The binder covers a mostly helical patch on a predicted transcriptional regulator from Oscillospiraceae, whose sequence here may be just one domain of the protein. One helical stretch presents a methionine, an isoleucine and a tyrosine among charged side chains. Another presents an aspartate, a tyrosine and a leucine before running into a loop at a glycine. The binder is a 114-residue nanobody. All structures and binding outcomes here are computed, and none has been checked by experiment.

Target sequence: MAFYKRIKDLREDSDKTQKEIADYLGTCYQYYAVYEKGKSEISFERAIMLADYYNVSLDYIAERTDNKMGMCPALSKEQSEFLNTYSRLSERDKRLISSLMNEMEQQK

Starting nanobody: QVQLVESGGGLVQAEGSLRLSCLVSGDVPRIYLMGWYRQAPGKQREFVARIFFTGSTEYADSVRGRFTISKDNSKKTLYLQMGSLQPEDTAVYYCRLPTRDSYWGQGTQVTVSS

A model of the two together, with the target as the first chain:
């Protein structure tokens, strides 16, 4: 049975009661309290709701990372600059660049 | 500013059917969950049915198999199809949208005569 112990810390850090969070999740205080104790597994739908409520990633709730924003790898400076430049291109020029990149990759 | 407006209530004979509607209007945030509750005179409000954004549904035992919750995202409308109605289903039925600020509709009366 999965236990998401970070949901208690997130609630206490937000100064919210178990009743307030239960109301948000469409359940009662008693059912919510057992989620925090690990005596019942919270559903995926309700975990998504909590991630949105606390503005954290599902990966953070699941303890797959210590980063509240999730496991997304950091982009290098070069990668970030490329994406910024690419995003400012016209749709025509975006298609031209994509076509060139595809041609170059196929000839490796 | 979210508003919920129920409709479709009325008087119906036992074993009859009704379909309740709840129109969601205003600047609506992402909806993860909506539900129906009911309150008979002199009793506490009780859960009837809810539907998650995934389409998953939950029902109170007293209505399972008789009621069906559904939604139409294009019409921003939540439905409750009530079949095999009995006098004990008589109540005011409320639509609920639980967000950080829980929203309730005004209620619609359902009366089931024997």
């Amino acid at each position: 049975m999965a236990f998401y112990k970070r949901i208690k810390d997130l609630r206490e850090d937000s100064d919210k009661t178990q009743k307030e969070i239960a109301d948000y999740l469409g359940t009662c205080y008693q059912y919510y309290a057992v989620y925090e104790k690990g005596k019942s597994e919270i559903s995926f739908e309700r975990a998504i709701m909590l991630a949105d409520y606390y503005n954290v990633s599902l990966d953070y709730i699941a303890e797959r990372t210590d980063n509240k924003m999730g496991m997304c790898p950091a982009l290098s400076k070069e990668q970030s600059e490329f994406l910024n430049t690419y995003s400012r291109l016209s749709e025509r020029d975006k298609r031209l660049i994509s076509s060139l990149m595809n041609e170059m990759e196929q000839q490796k | 500013q979210v508003q919920l407006v129920e409709s479709g209530g009325g008087l119906v004979q036992a074993e009859g059917s009704l379909r309740l509607s709840c129109l969601v209007s205003g600047d609506v945030p992402r909806i993860y969950l909506m539900g129906w509750y009911r309150q008979a005179p002199g009793k506490q409000r009780e859960f009837v049915a809810r539907i998650f954004f995934t389409g998953s549904t939950e029902y109170a035992d007293s209505v399972r198999g008789r009621f069906t919750i559904s939604k139409d995202n294009s019409k921003k409308t939540l439905y409750l199809q009530m079949g095999s109605l009995q006098p004990e289903d008589t109540a005011v039925y409320y639509c609920r949208l639980p967000t950080r600020d829980s929203y309730w509709g005004q209620g619609t009366q359902v009366t089931v005569s024997s």

Numbering runs sequentially along each chain and follows no antibody scheme. In the starting model, Y32 and L33 of the binder's CDR1 meet at target M49. CDR2 lays F52 and F53 against the region around target E45, while binder T54, S56 and E58 make polar contacts with target E45 and R46. Binder R50 hydrogen-bonds to the backbone of target G26, and CDR3 reaches target D23, Y24 and Y53. Each trial modifies the parent, meaning the best design so far, and is compared with it.

In trial 1, variant Y32→R/F52→L behaves in the prediction as a compromised binder. In the parent, Y32 packs on target I48, M49 and D52, and F52 lies against target E45 and R46. The variant cannot be placed on the target with confidence, so its contacts are unknown. Arginine could in principle pair with D52, but both aromatic rings go at once, and the loss cannot be assigned to either substitution.

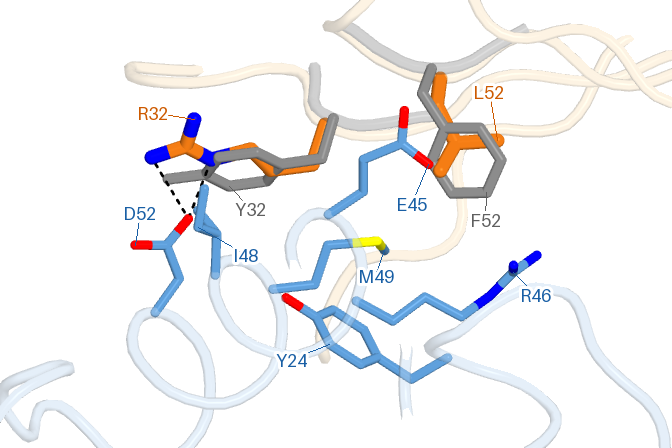
Y32→R/F52→L near target E45, R46, I48, M49 and D52, with old side chains in gray, new ones in orange and target residues in blue. These views use one predicted model apiece and draw its polar contacts as dashes; the text counts only contacts that most of the models share.

Trial 2 tests Y32→F/F52→Y, which according to the prediction binds the target far worse than the parent. Both rings survive, with a hydroxyl removed in CDR1 and another added in CDR2, yet no reliable pose emerges. The new hydroxyl may fit poorly against target E45 and R46, or the old one may be useful near target D52. The pair does not separate these possibilities.

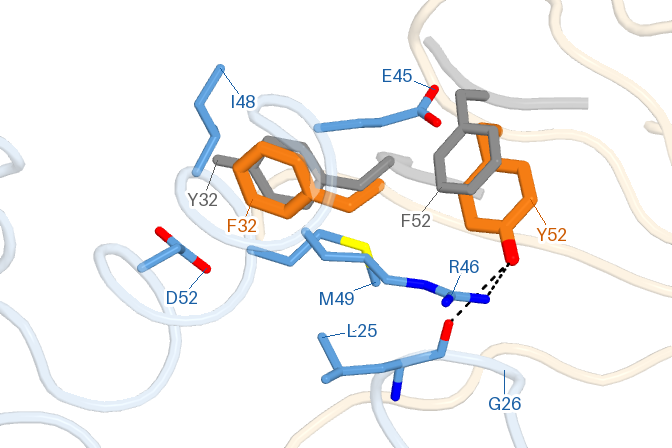
Y32→F/F52→Y beside target E45, R46, I48, M49 and D52.

With F52→W/F53→N in trial 3, the modelled complex is likely looser than the parent's. The neighbouring phenylalanines both pack on target E45, with F52 extending to target R46 and F53 to target I48. One becomes bulkier and the other small and polar, which plausibly spoils a shared packing surface, although the variant's placement is too uncertain to show it.

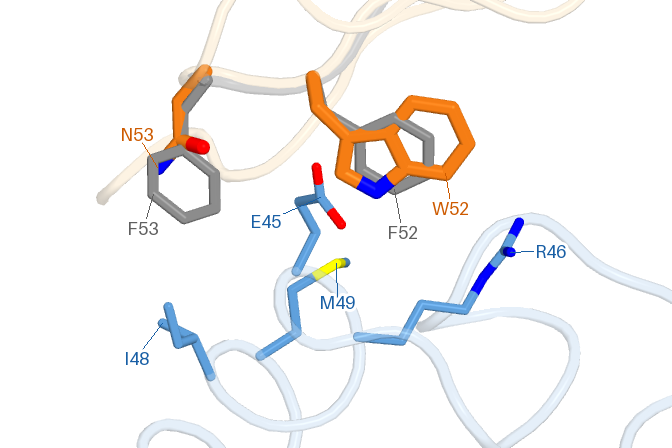
F52→W/F53→N laid onto the earlier design's pose, with target E45, R46, I48 and M49.

Introduced in trial 4, T99→I/R100→V is a major setback for predicted binding. In CDR3, T99 only grazes target Y24, whereas R100 packs on target Y53 and hydrogen-bonds to its backbone. Valine would remove the like-charge pairing of R100 with target K16, but it has neither arginine's reach nor its side-chain donors. That may be the cost, though isoleucine could contribute and there is no dependable pose to inspect.

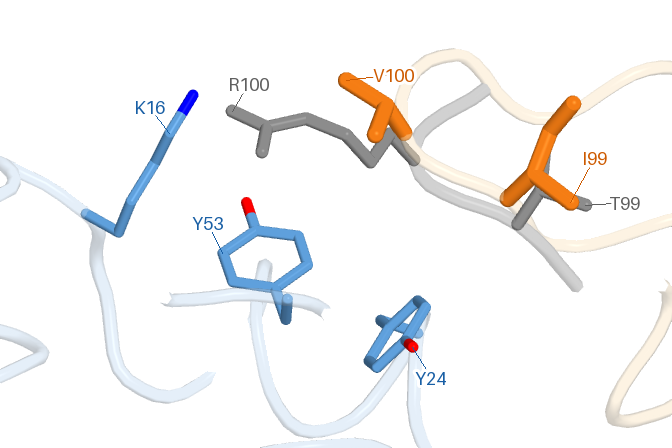
T99→I/R100→V with target K16, Y24 and Y53.

Introducing L33→P/T99→G in trial 5 is expected to lower binding sharply. Binder L33 rests on target M49, a natural match between nonpolar side chains. Proline shortens that reach and restricts the CDR1 backbone, while glycine gives up the light touch on target Y24 and may loosen CDR3. Either could explain why the model finds no convincing arrangement.

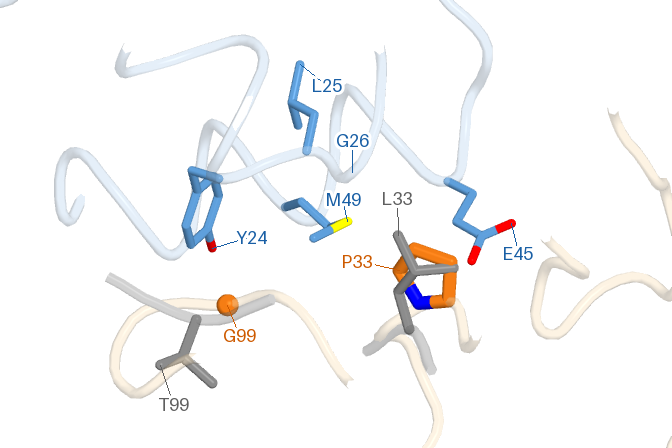
L33→P/T99→G near target Y24, E45 and M49.

Variant T54→S, in trial 6, behaves in the prediction as a severely compromised binder. The parent's CDR2 threonine both hydrogen-bonds to target E45 and packs against it. Serine keeps the hydroxyl and lacks only a methyl group, yet the pose becomes unreliable. The methyl may supply packing or orient the hydroxyl, though the contacts hardly account for so large an effect.

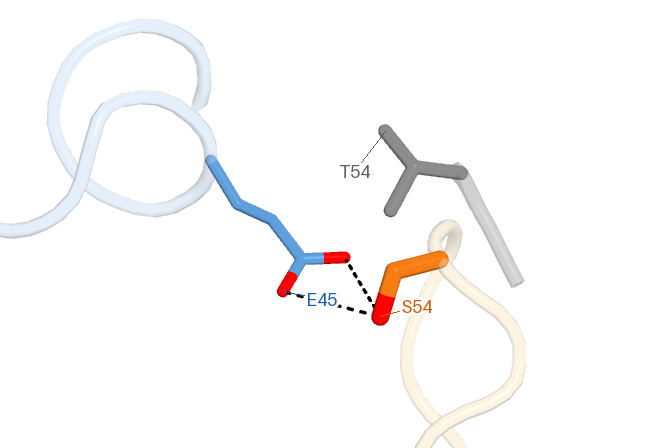
T54→S next to target E45.

Trial 7 takes F53→N alone, and by the prediction it binds far worse than the parent. No trustworthy pose remains, but asparagine seems a poor replacement for a ring that covers target I48 and part of target E45. This isolates position 53 as sensitive. The contacts do not explain why the same substitution costs less alongside F52→W in trial 3.

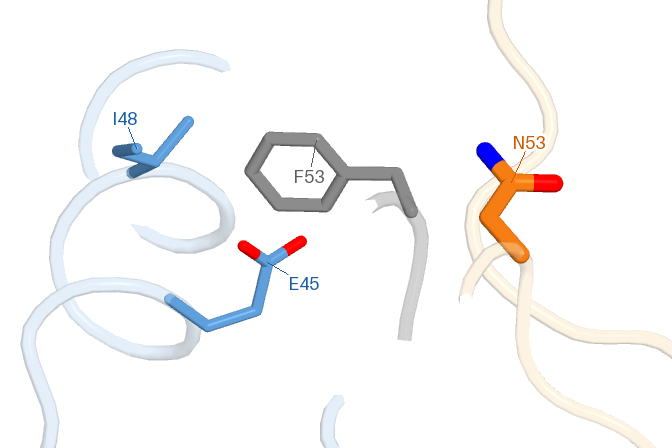
F53→N with target E45 and I48.

The modelled complex bearing L33→N/R96→L, in trial 8, is likely much looser than the parent's. Asparagine puts a short polar group where leucine meets target M49. In CDR3, the incoming leucine cannot reproduce the hydrogen bond from R96 to the backbone of target D23. Both substitutions look chemically mismatched, but their shares are unknown and the variant's position is unresolved.

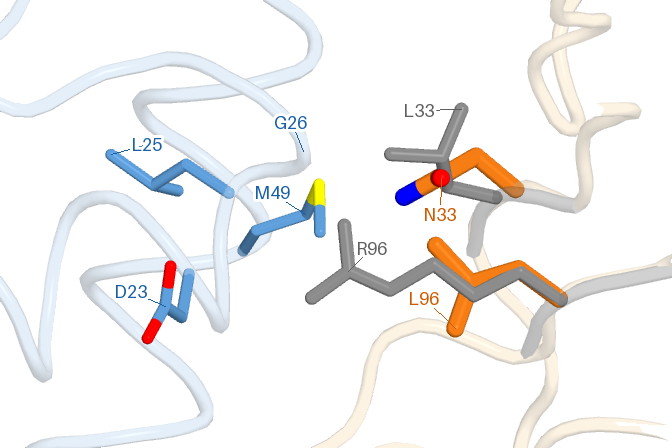
L33→N/R96→L laid onto the earlier design's pose, with target D23, L25, G26 and M49.

On its own in trial 9, L33→G is a large setback for computed binding. Glycine removes the whole side chain that packs on target M49 and makes the backbone more flexible. The model no longer settles on a pose, consistent with leucine filling space against the methionine or helping to hold CDR1 in shape.

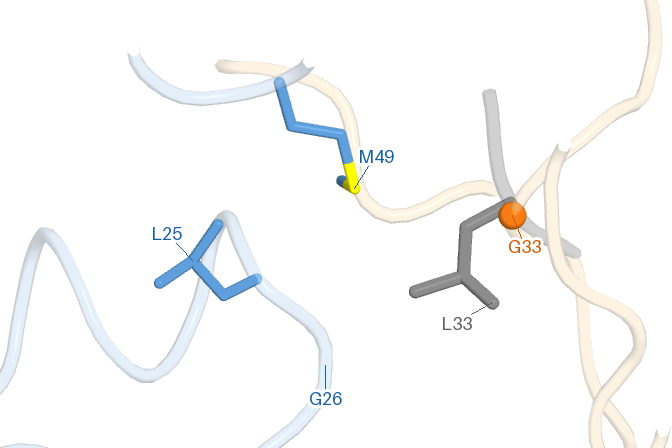
L33→G laid onto the earlier design's pose, with target L25, G26 and M49.

In trial 10, introducing F52→H is predicted to lower binding greatly. Histidine retains a flat ring, but a smaller and more polar one, and the variant has no well-defined placement. Target E45 and R46 are charged at their tips, so the parent's phenylalanine may be exploiting their hydrocarbon stems, which histidine would cover less well.

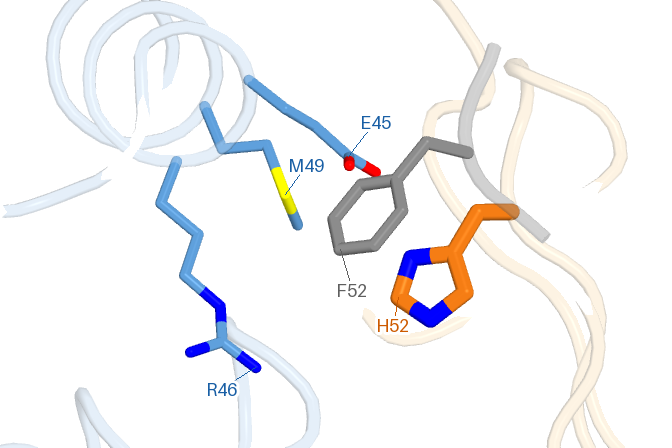
F52→H beside target E45, R46 and M49.

Trial 11 gives variant L33→I, which is modelled as a compromised binder. Isoleucine matches leucine in size and nonpolar character but branches closer to the backbone. Even this change leaves the pose uncertain, suggesting that the fit against target M49 depends on shape as well as hydrophobicity.

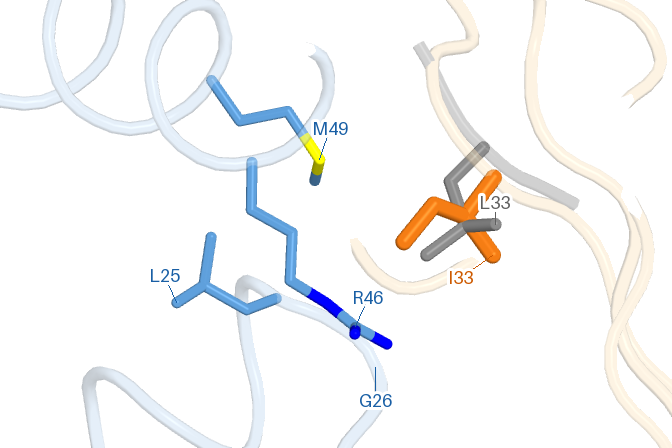
L33→I near target L25, G26, R46 and M49.

According to the prediction for trial 12, F53→W/E58→Q binds worse than the parent. Tryptophan enlarges the ring that sits on target E45 and I48, and glutamine removes the charge behind binder E58's salt bridge with target R46. That arginine also lies near binder R50, so the glutamate may offset some repulsion. With paired substitutions and no secure pose, neither crowding nor lost charge can be singled out.

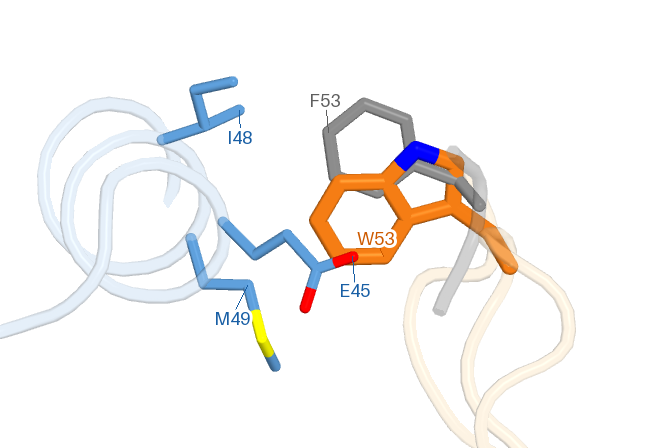
F53→W with target E45, I48 and M49.

In trial 13, the modelled complex with R96→K/P98→N is likely tighter than the parent's. Lysine only brushes target D23, giving up arginine's backbone hydrogen bond. However, where proline packed on target Y24, asparagine now hydrogen-bonds to the backbone of both D23 and Y24. Carbonyls near a helix end often lack partners, so an amide donor plausibly suits this spot.

Contacts also shift elsewhere. Binder R30 gains a salt bridge with target D52, binder Y32 trades packing on target I48 for target Y24, and binder R100 no longer sits close to target K16. The credit belongs to the two substitutions together, and both are carried forward in the new parent.

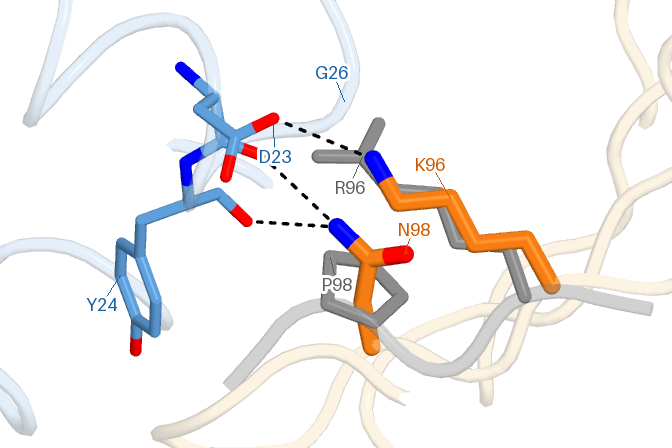
R96→K/P98→N with target D23, Y24 and G26.

Introduced into this parent in trial 14, N98→L/R100→L is a severe setback for predicted binding. Leucine side chains cannot replace the hydrogen bonds from N98 to the target's D23 and Y24 backbone, or from R100 to its Y53 backbone. The variant lacks a credible pose. As in trial 4, making CDR3 more hydrophobic appears to sacrifice polar anchors, though neither position is tested alone.

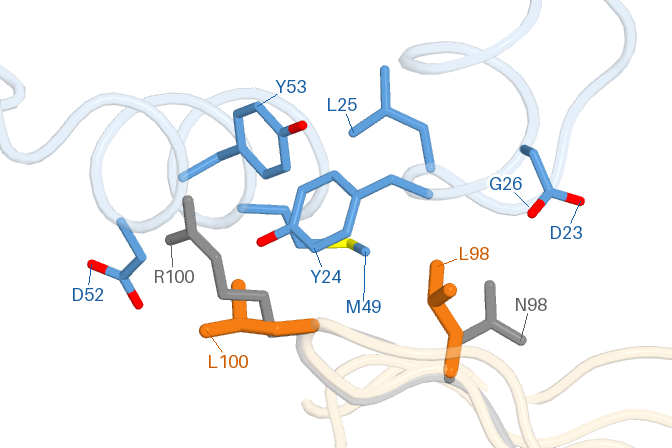
N98→L/R100→L laid onto the earlier design's pose, with target D23, Y24 and Y53 among the residues drawn.

Introducing L33→Q in trial 15 is expected to lower binding. Glutamine still packs on target M49 and adds a hydrogen bond to the backbone of target L25, so the contacts alone do not explain the decline. Perhaps the bond fails to repay the cost of taking an amide out of water, or leucine simply fits better. The parent keeps L33.

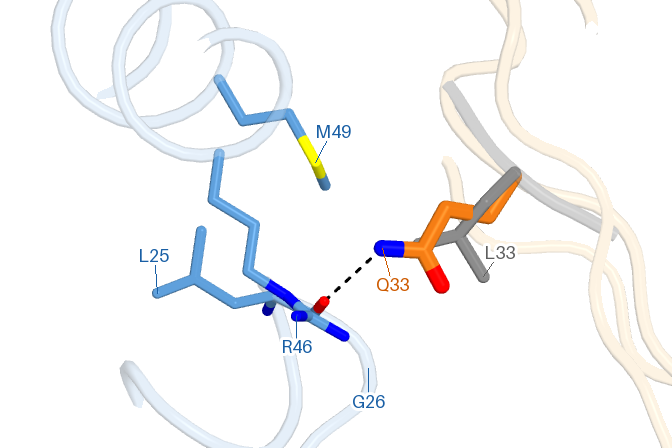
L33→Q beside target L25, G26, R46 and M49.

In trial 16, variant Y32→N/F53→M behaves in the model as a compromised binder. The parent's Y32 packs on target Y24, M49 and D52 and hydrogen-bonds to D52. Asparagine keeps that bond and the M49 contact but loses the other packing. Methionine at 53 makes no persistent contact, where phenylalanine covered target E45 and I48. Reduced packing is a reasonable explanation, and either position could be responsible.

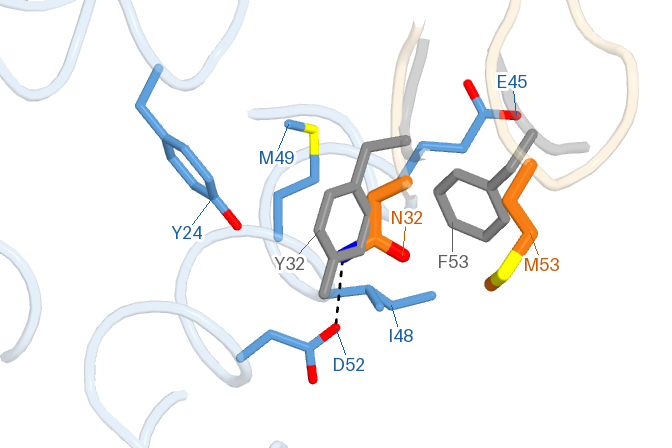
Y32→N/F53→M with target Y24, E45, I48, M49 and D52.

Trial 17 tests Y32→L, which according to the prediction binds better than the parent. Leucine continues to pack on target M49 and D52, while giving up the Y24 contact and the hydrogen bond to D52. Those interactions are evidently dispensable here. The shorter list of contacts does not explain the gain, but a compact nonpolar side chain may sit more comfortably against the methionine. The substitution is kept.

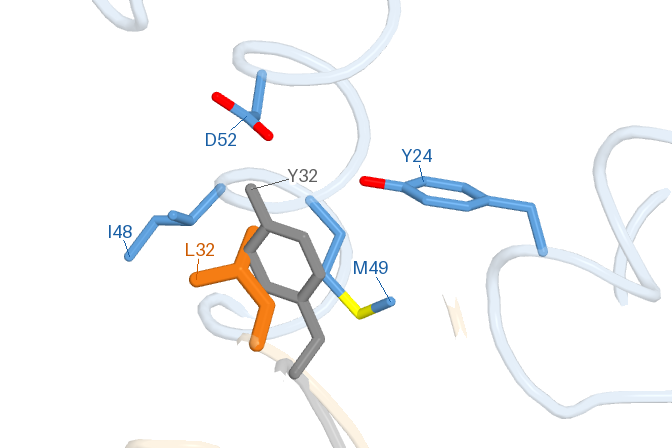
Y32→L near target Y24, I48, M49 and D52.

The best design overall carries Y32→L/R96→K/P98→N. Its predicted binding is far better than that of the starting nanobody, although the modelled interface is only moderately confident. In this model, binder K96 forms a salt bridge with target D23, and binder F52 also reaches target M49.

Final nanobody: QVQLVESGGGLVQAEGSLRLSCLVSGDVPRILLMGWYRQAPGKQREFVARIFFTGSTEYADSVRGRFTISKDNSKKTLYLQMGSLQPEDTAVYYCKLNTRDSYWGQGTQVTVSS

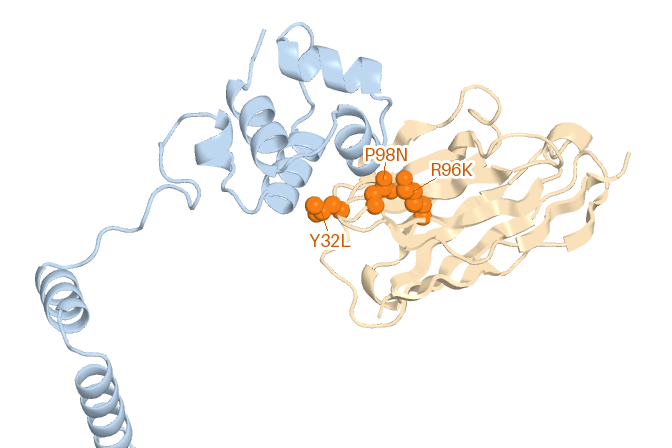
The whole final complex, with the target in pale blue, the binder in pale orange and side chains that differ from the start as orange spheres.

For this target, the predictions favor well-shaped nonpolar packing around M49 and I48, bordered by polar anchors. On the binder, that means leucines at 32 and 33 against target M49, and phenylalanines at 52 and 53 across target E45, R46 and I48. Threonine is preferred at 54, where it joins S56 in hydrogen-bonding to target E45. The best model also places side-chain donors against the target backbone, with R50 at G26, N98 at D23 and Y24, and R100 at Y53. Binder R30, E58 and K96 complement the charges of target D52, R46 and D23 respectively, though none of these pairings is tested in isolation.

The predictions argue against shrinking, rebranching or adding polarity to binder L33, putting smaller polar residues at 52 or 53, and trimming T54 to serine. Less directly, they disfavor replacing the CDR3 donors with hydrophobic side chains. An extra hydrogen bond is not sufficient reason to choose a residue: near target M49, leucine is favored over both glutamine at 33 and tyrosine at 32, although each of those makes a bond that leucine cannot.